# Editing a minibinder against a BTB domain-containing protein

The target was a BTB domain-containing protein from *Panagrolaimus davidi*, possibly just one domain of it.

Target sequence: MVGIILYTSWNPSSNAFFNEDTNIPIEIEVDFPESIVSRAIEFCYGKIDGIQGFEDELIEFAEKYSIKGLKEACFESYETQDVTIENICPLASAAFKYNLPSLKQDCLYFIIGSNVEISHEKLSELPVEFLVFIAKKYIARFS

Starting binder: QKKEEIIAALAILAAQAEKLVEKLDKILKEGYKKKGGKKEEKKKKKKKFKDIKKMVKILDLRIKKLKKLKNQ

Predicted complex (target, then binder):
């Protein structure tokens, strides 16, 4: 879904979408769903709970529009999630896509240290960079 | 053109990754159930370790090549 928003321009010095002189809306061409744009704007106004589940899109938005702090908040959202069988694939993907060392370790400890047996099918769904990371840990452990 | 090169690199990477998945699956299954150590089991672990090293080297190169293609 593509959203077009006729709102204030982004101001990098204030980390906000405002017109400095007035609150006159300025057309912003946005190639993002309206829900992503609204979550990003709400973050700029201090709403902290709209990030989880939307981190990838919000990171892309933050990079495109230079929204200070939003990308880092998305990384923190990933890094604070408990790893489960239901979310291991997206969390591992994020860990290597964004180079998040603590998340890499959390995903690894879930695979090798948890009591949850991982099926062959789930293992095949994991990102290849993570599979290599796991293998390197076994090589280091047993060499 | 460039999309075709990336697709081909992904296909090769996926094939190599499936081989690593088979080795990791066996290792993880063994980790859930401990075995008593014998010389035959040490030999099997040494072979799996050697095979995994080769697979990791190949996969590292494939991943680096793919990242290089994406950055062009």
């Amino acid at each position: 879904m593509v959203g077009i928003i006729l709102y204030t321009s982004w101001n990098p010095s204030s980390n906000a979408f405002f017109n400095e002189d007035t609150n006159i809306p300025i057309e912003i061409e946005v190639d993002f769903p309206e829900s992503i744009v609204s979550r990003a704007i709400e973050f700029c106004y201090g709403k902290i709970d709209g990030i989880q589940g939307f981190e990838d899109e919000l990171i892309e938005f933050a990079e495109k529009y230079s929204i200070k702090g939003l990308k880092e908040a998305c990384f923190e959202s990933y890094e604070t999630q408990d790893v489960t069988i239901e979310n291991i694939c997206p969390l591992a993907s994020a860990a290597f896509k964004y180079n998040l060392p603590s998340l890499k370790q959390d995903c690894l400890y879930f695979i090798i240290g948890s009591n949850v047996e991982i099926s062959h099918e789930k293992l095949s769904e994991l990102p290849v960079e993570f599979l290599v990371f796991i293998a390197k840990k076994y090589i280091a452990r047993f060499s | 053109q460039k999309k075709e090169e990336i697709i081909a690199a992904l296909a090769i990477l996926a094939a190599q990754a499936e081989k690593l998945v088979e080795k990791l699956d066996k290792i993880l299954k063994e980790g859930y159930k401990k075995k008593g150590g014998k010389k035959e089991e040490k030999k099997k672990k040494k072979k799996k370790f050697k095979d995994i090293k080769k697979m990791v080297k190949i996969l590292d190169l494939r991943i680096k090549k793919l990242k290089k293609l994406k950055n062009q």

All structures and binding effects here were predicted by computation, not measured.

## Step 1: Gly31 to Asp

Gly31, in the binder's first helix, had no steady target contact. In the Asp31 variant, the predicted interaction was strengthened, and it became the reference, the best design so far. Aspartate packed against the target's Tyr138 and hydrogen-bonded to it, probably helping by supplying a partner that glycine could not.

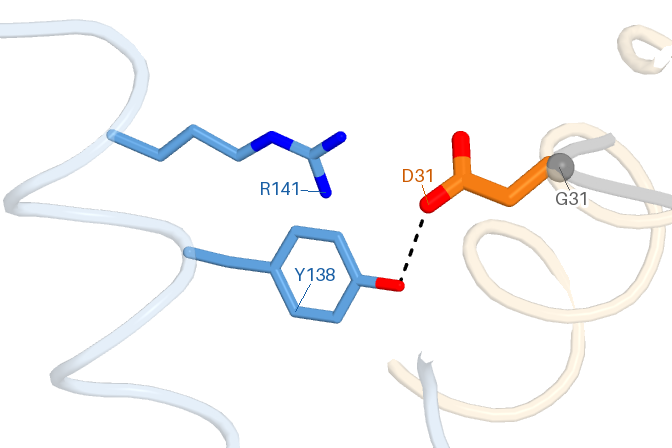
Gly31 to Asp near the target's Tyr138 and Arg141, with the old residue gray, the new one orange and the target's residues blue. Dashes in these pictures mark polar contacts in a single prediction; the description keeps to bonds found in a majority of the models.

## Step 2: Lys44 to Glu

Lys44, in the binder's second helix, made no lasting contact with the target. Binding-wise, the Glu44 variant was predicted to be about unchanged, so the reference stayed. Glutamate also lacked a partner, which may explain why reversing the charge mattered little.

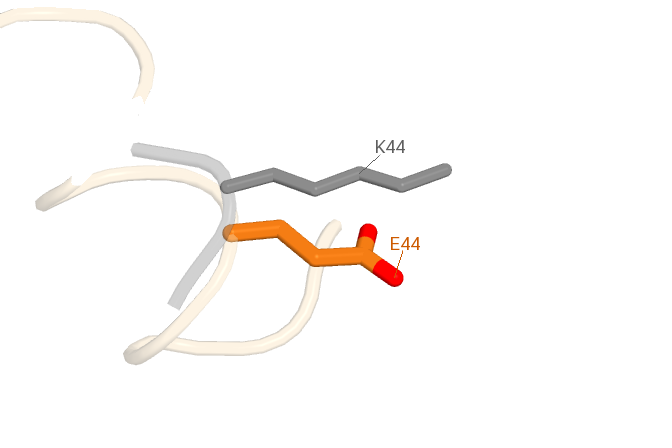
Lys44 to Glu, with no target residue close enough to draw.

## Step 3: Val56 to Thr

Val56, in the second helix, rested against the target's Lys136 and Ile139. This edit seemed inconsequential for predicted binding and was not kept. Threonine touched the target's Val132 and Lys136, while the binder's Lys45 and Lys53 lost contacts. Its valine-like size and branching probably made it an adequate substitute.

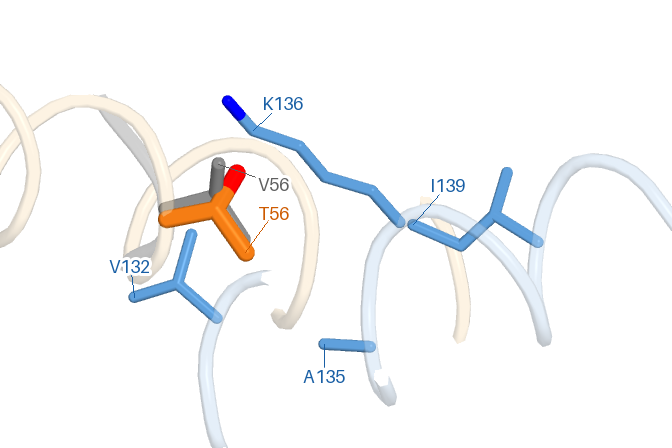
Val56 to Thr beside the target's Val132, Ala135, Lys136 and Ile139.

## Step 4: Lys53 to Thr

Lys53, in the second helix, lay against the target's Ile139. The edit had no appreciable effect on modelled binding, and the reference stood. Threonine only grazed Ile139, suggesting that lysine's contact contributed little.

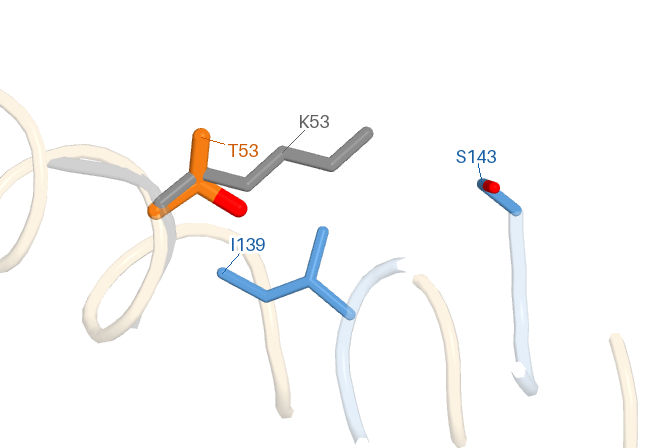
Lys53 to Thr near the target's Ile139 and Ser143.

## Step 5: Val21 to Thr, Tyr32 to Arg, Phe49 to His

In the first helix, Val21 nestled among the target's His120, Leu123, Ser124 and Leu131, and Tyr32 touched its loop residue Glu117. Phe49, in the second, met the target's Tyr138 and Phe142. All told, the variant was predicted to bind far more weakly and was dropped.

Thr21 kept only Leu123 and Ser124, Arg32 skimmed the target's Ser114 and Val116, and His49 shifted to its Ile139. Lost hydrophobic packing may have outweighed contacts gained elsewhere, though no single edit could be blamed.

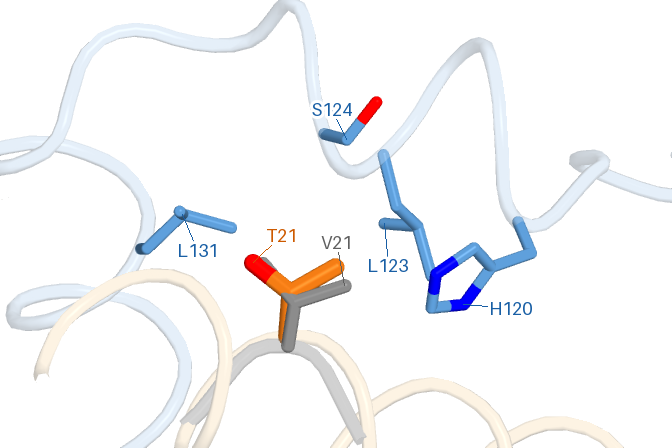
Val21 to Thr among the target's His120, Leu123, Ser124 and Leu131.

## Step 6: Ile27 to Ala

Ile27, in the first helix, leaned on the target's Tyr138. With alanine there, the target was expected to be held more tightly, and this became the reference.

Ala27 still touched Tyr138. The binder's Glu18 gained hydrogen bonds to the target's His120 and Ser124, and its Asp25 gained one to His120, although its Leu24 and Leu28 lost some packing. The smaller side chain perhaps let the helix settle differently.

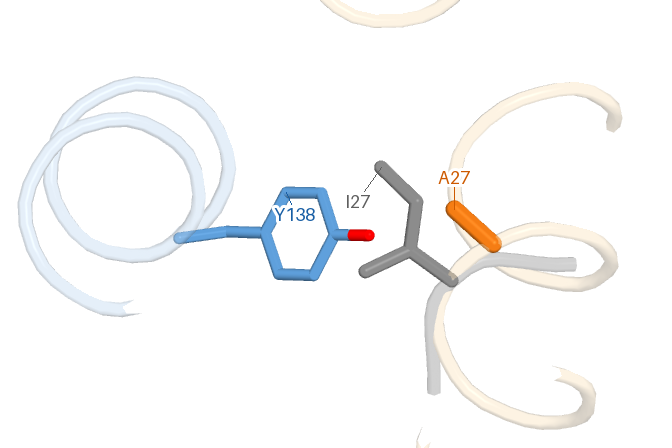
Ile27 to Ala beside the target's Tyr138.

## Step 7: Val21 to Ala

The binder's Val21 still contacted the target's His120, Leu123, Ser124 and Leu131. In the Ala21 variant, the computed interaction was greatly weakened, so valine stayed. Alanine held no steady contact, and the binder's Asp25, Tyr32 and Ile63 also lost interactions. It was probably too short to fill this site.

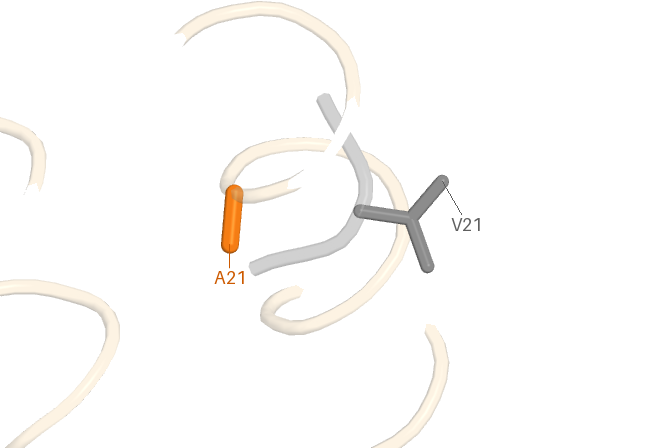
Val21 to Ala, with the old binder laid onto the new pose and no target residue close enough to draw.

## Step 8: Val56 to Lys

The binder's Val56 now rested on the target's Lys136. Predicted binding was severely impaired in the Lys56 variant, which was discarded. No reliable bound arrangement emerged. Unlike the compact, neutral threonine, lysine may have crowded the site and repelled Lys136.

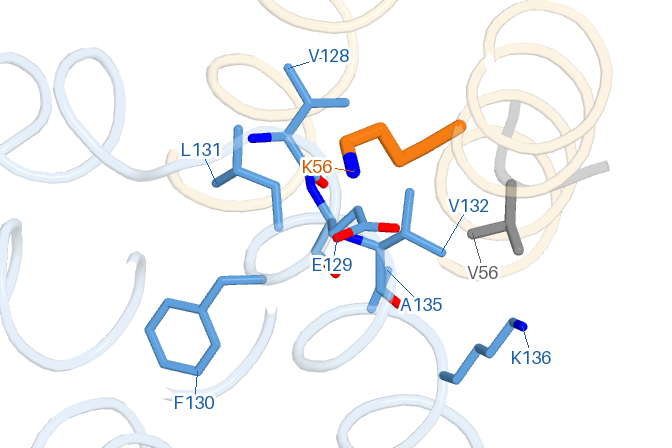
Val56 to Lys, overlaid on the earlier pose, near target residues including Val132, Ala135 and Lys136.

## Step 9: Ile63 to His

Ile63, in the second helix, packed against the target's Val128 and Glu129. Histidine appeared highly unfavorable to predicted binding and was not adopted. The variant could not be placed confidently on the target; a polar ring may have suited Val128 poorly.

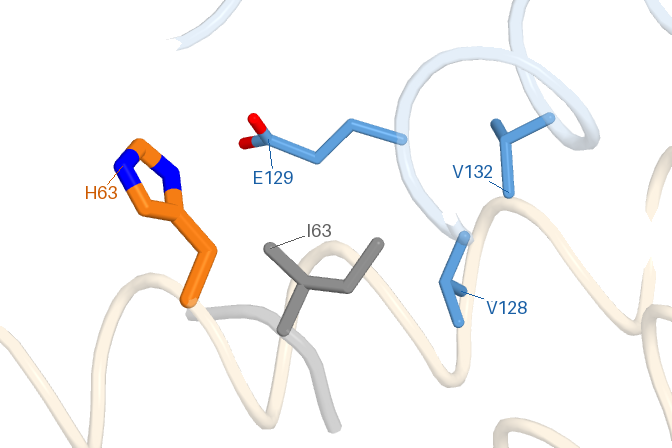
Ile63 to His, overlaid on the earlier pose, near the target's Val128, Glu129 and Val132.

## Step 10: Phe49 to Lys

The binder's Phe49 lay against the target's Tyr138, Phe142 and Ser143. The edit's modelled effect on binding was strongly unfavorable, and phenylalanine stayed. The complex became uncertain, plausibly because a flexible, charged chain could not replace a ring on this aromatic patch.

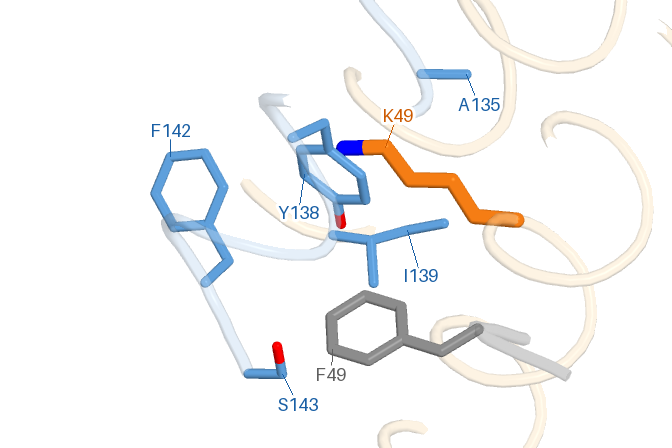
Phe49 to Lys, overlaid on the earlier pose, near target residues including Tyr138, Ile139 and Phe142.

## Step 11: Ala27 to Gly, Leu59 to Met, Asp60 to Ser

The binder's Ala27 touched the target's Tyr138. In the second helix, Leu59 met the target's Val132, and Asp60 formed a salt bridge with its Lys136. Overall, the variant was predicted to bind much more weakly and was set aside. No dependable pose was found. Serine's missing charge, glycine's helix-loosening tendency or methionine's different shape could each have contributed.

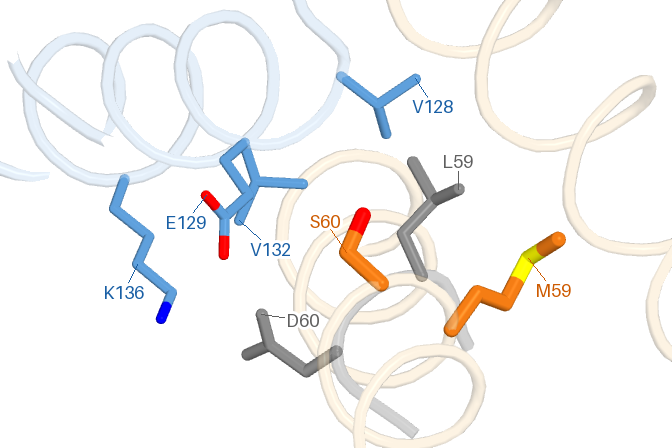
Leu59 to Met and Asp60 to Ser, overlaid on the earlier pose, near the target's Val128, Glu129, Val132 and Lys136.

## Step 12: Val21 to Ile, Glu22 to Asp, Asp60 to Lys

The binder's Val21 sat by the target's Leu123 and Leu131, its Glu22 brushed the target's His120, and its Asp60 paired with the target's Lys136. With these edits, the target was expected to be held far more weakly, so the reference remained. The binder's placement was uncertain. Lys60 might have repelled Lys136, or Ile21 overfilled its site, but the effects were not separated.

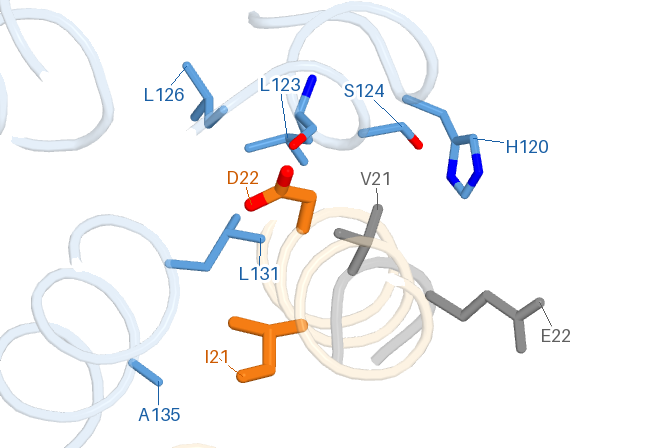
Val21 to Ile and Glu22 to Asp, overlaid on the earlier pose, near target residues including His120, Leu123 and Leu131.

## Step 13: Lys29 to Ile

Lys29, in the first helix, lightly touched the target's Glu117, Ile118 and His120. In the Ile29 variant, the predicted interaction was much weakened, and lysine was retained.

Isoleucine packed against the target's Leu123. The binder's Tyr32 left the target's Asn115 for Ile112, Tyr138 and Arg141, while the binder's Ala27 lost Tyr138. The new hydrophobic contact may have drawn the helix into a poorer position.

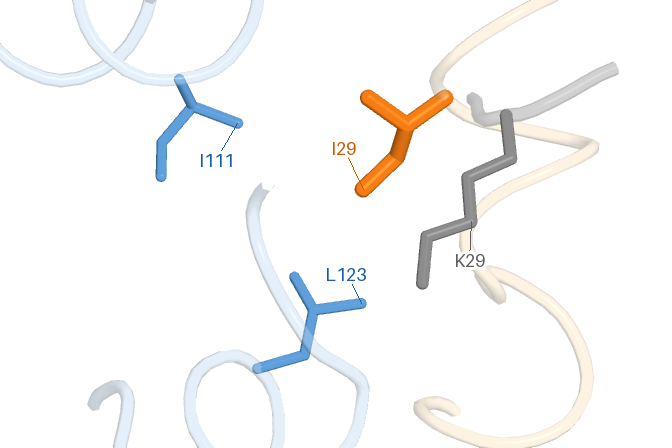
Lys29 to Ile near the target's Ile111 and Leu123, with the old binder laid onto the new pose.

## Step 14: Leu28 to Phe, Lys57 to Asp, Asp60 to Glu

In the first helix, Leu28 contacted the target's Ile112 and Tyr138. In the second, Lys57 had no steady partner, and Asp60 paired with the target's Lys136. Binding-wise, the variant was predicted to be improved, and it became the reference.

Phe28 additionally reached the target's Ile111 and Leu123. Glu60 kept the salt bridge and packed against the target's Val132 and Lys136, while Asp57 stayed unengaged. The binder's Asp25 and Tyr32 lost contacts. Fuller packing plausibly helped, but no edit could be credited individually.

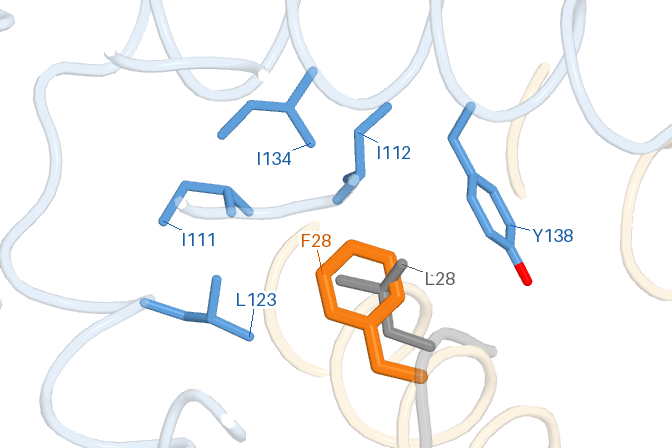
Leu28 to Phe among the target's Ile111, Ile112, Leu123, Ile134 and Tyr138.

## Step 15: Lys53 to Gly

The binder's Lys53 still lay against the target's Ile139. Glycine seemed unfavorable to computed binding and was not kept. It made only marginal contact with Ile139, but so had the tolerated threonine, so contacts alone did not explain the difference. Glycine may have destabilized the helix.

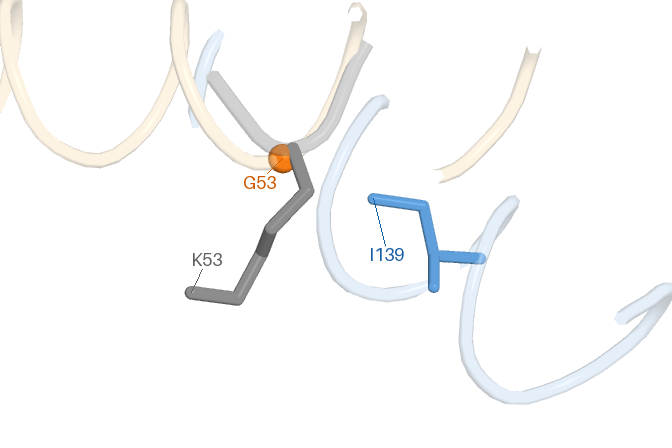
Lys53 to Gly beside the target's Ile139.

## Step 16: Glu22 to Gly

Glu22, in the binder's first helix, only brushed the target's His120. The edit had essentially no effect on predicted binding, leaving the reference in place. Glycine's contact was similarly faint, suggesting that this side chain contributed little.

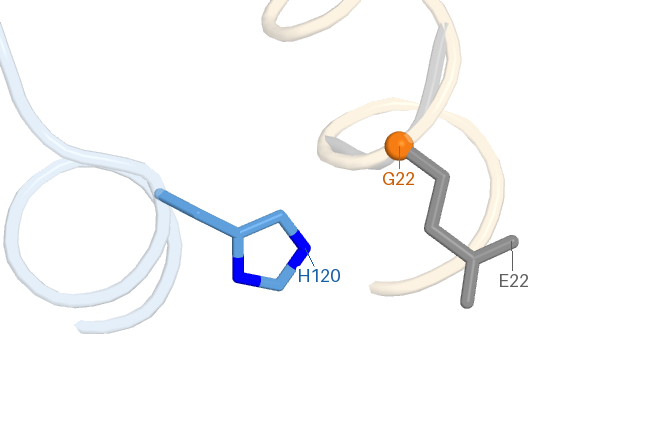
Glu22 to Gly near the target's His120.

## The final design

The best design came from step 14 and carried Ile27 to Ala, Leu28 to Phe, Gly31 to Asp, Lys57 to Asp and Asp60 to Glu. It was predicted to bind far better than the starting binder, with a confidently modelled interface.

Final binder: QKKEEIIAALAILAAQAEKLVEKLDKAFKEDYKKKGGKKEEKKKKKKKFKDIKKMVDILELRIKKLKKLKNQ

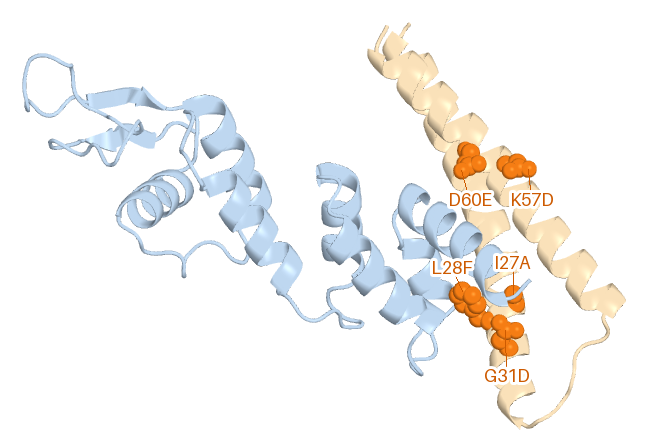
The final complex, with the target pale blue, the binder pale orange and the side chains that differ from the start as orange spheres.

## What this target wants from a binder

The predictions favored hydrophobic side chains fitted to the target's helices: binder Val21 against Leu123 and Leu131, Phe49 against Tyr138 and Phe142, and Ile63 against Val128. Binder position 56 suited a compact, uncharged residue. Beside the target's Tyr138, small Ala27 and hydrogen-bonding Asp31 were each favored. Phe28, filling the target's Ile111 and Ile112 patch, and Glu60, pairing with its Lys136, were supported only within a combined edit.

The predictions argued against alanine at binder position 21, isoleucine at 29, lysine at 49 or 56, glycine at 53 and histidine at 63. Both variants lacking an acidic residue at 60 fared poorly, though each carried other edits. Positions 22 and 44, with little or no target contact, tolerated the single edits tried.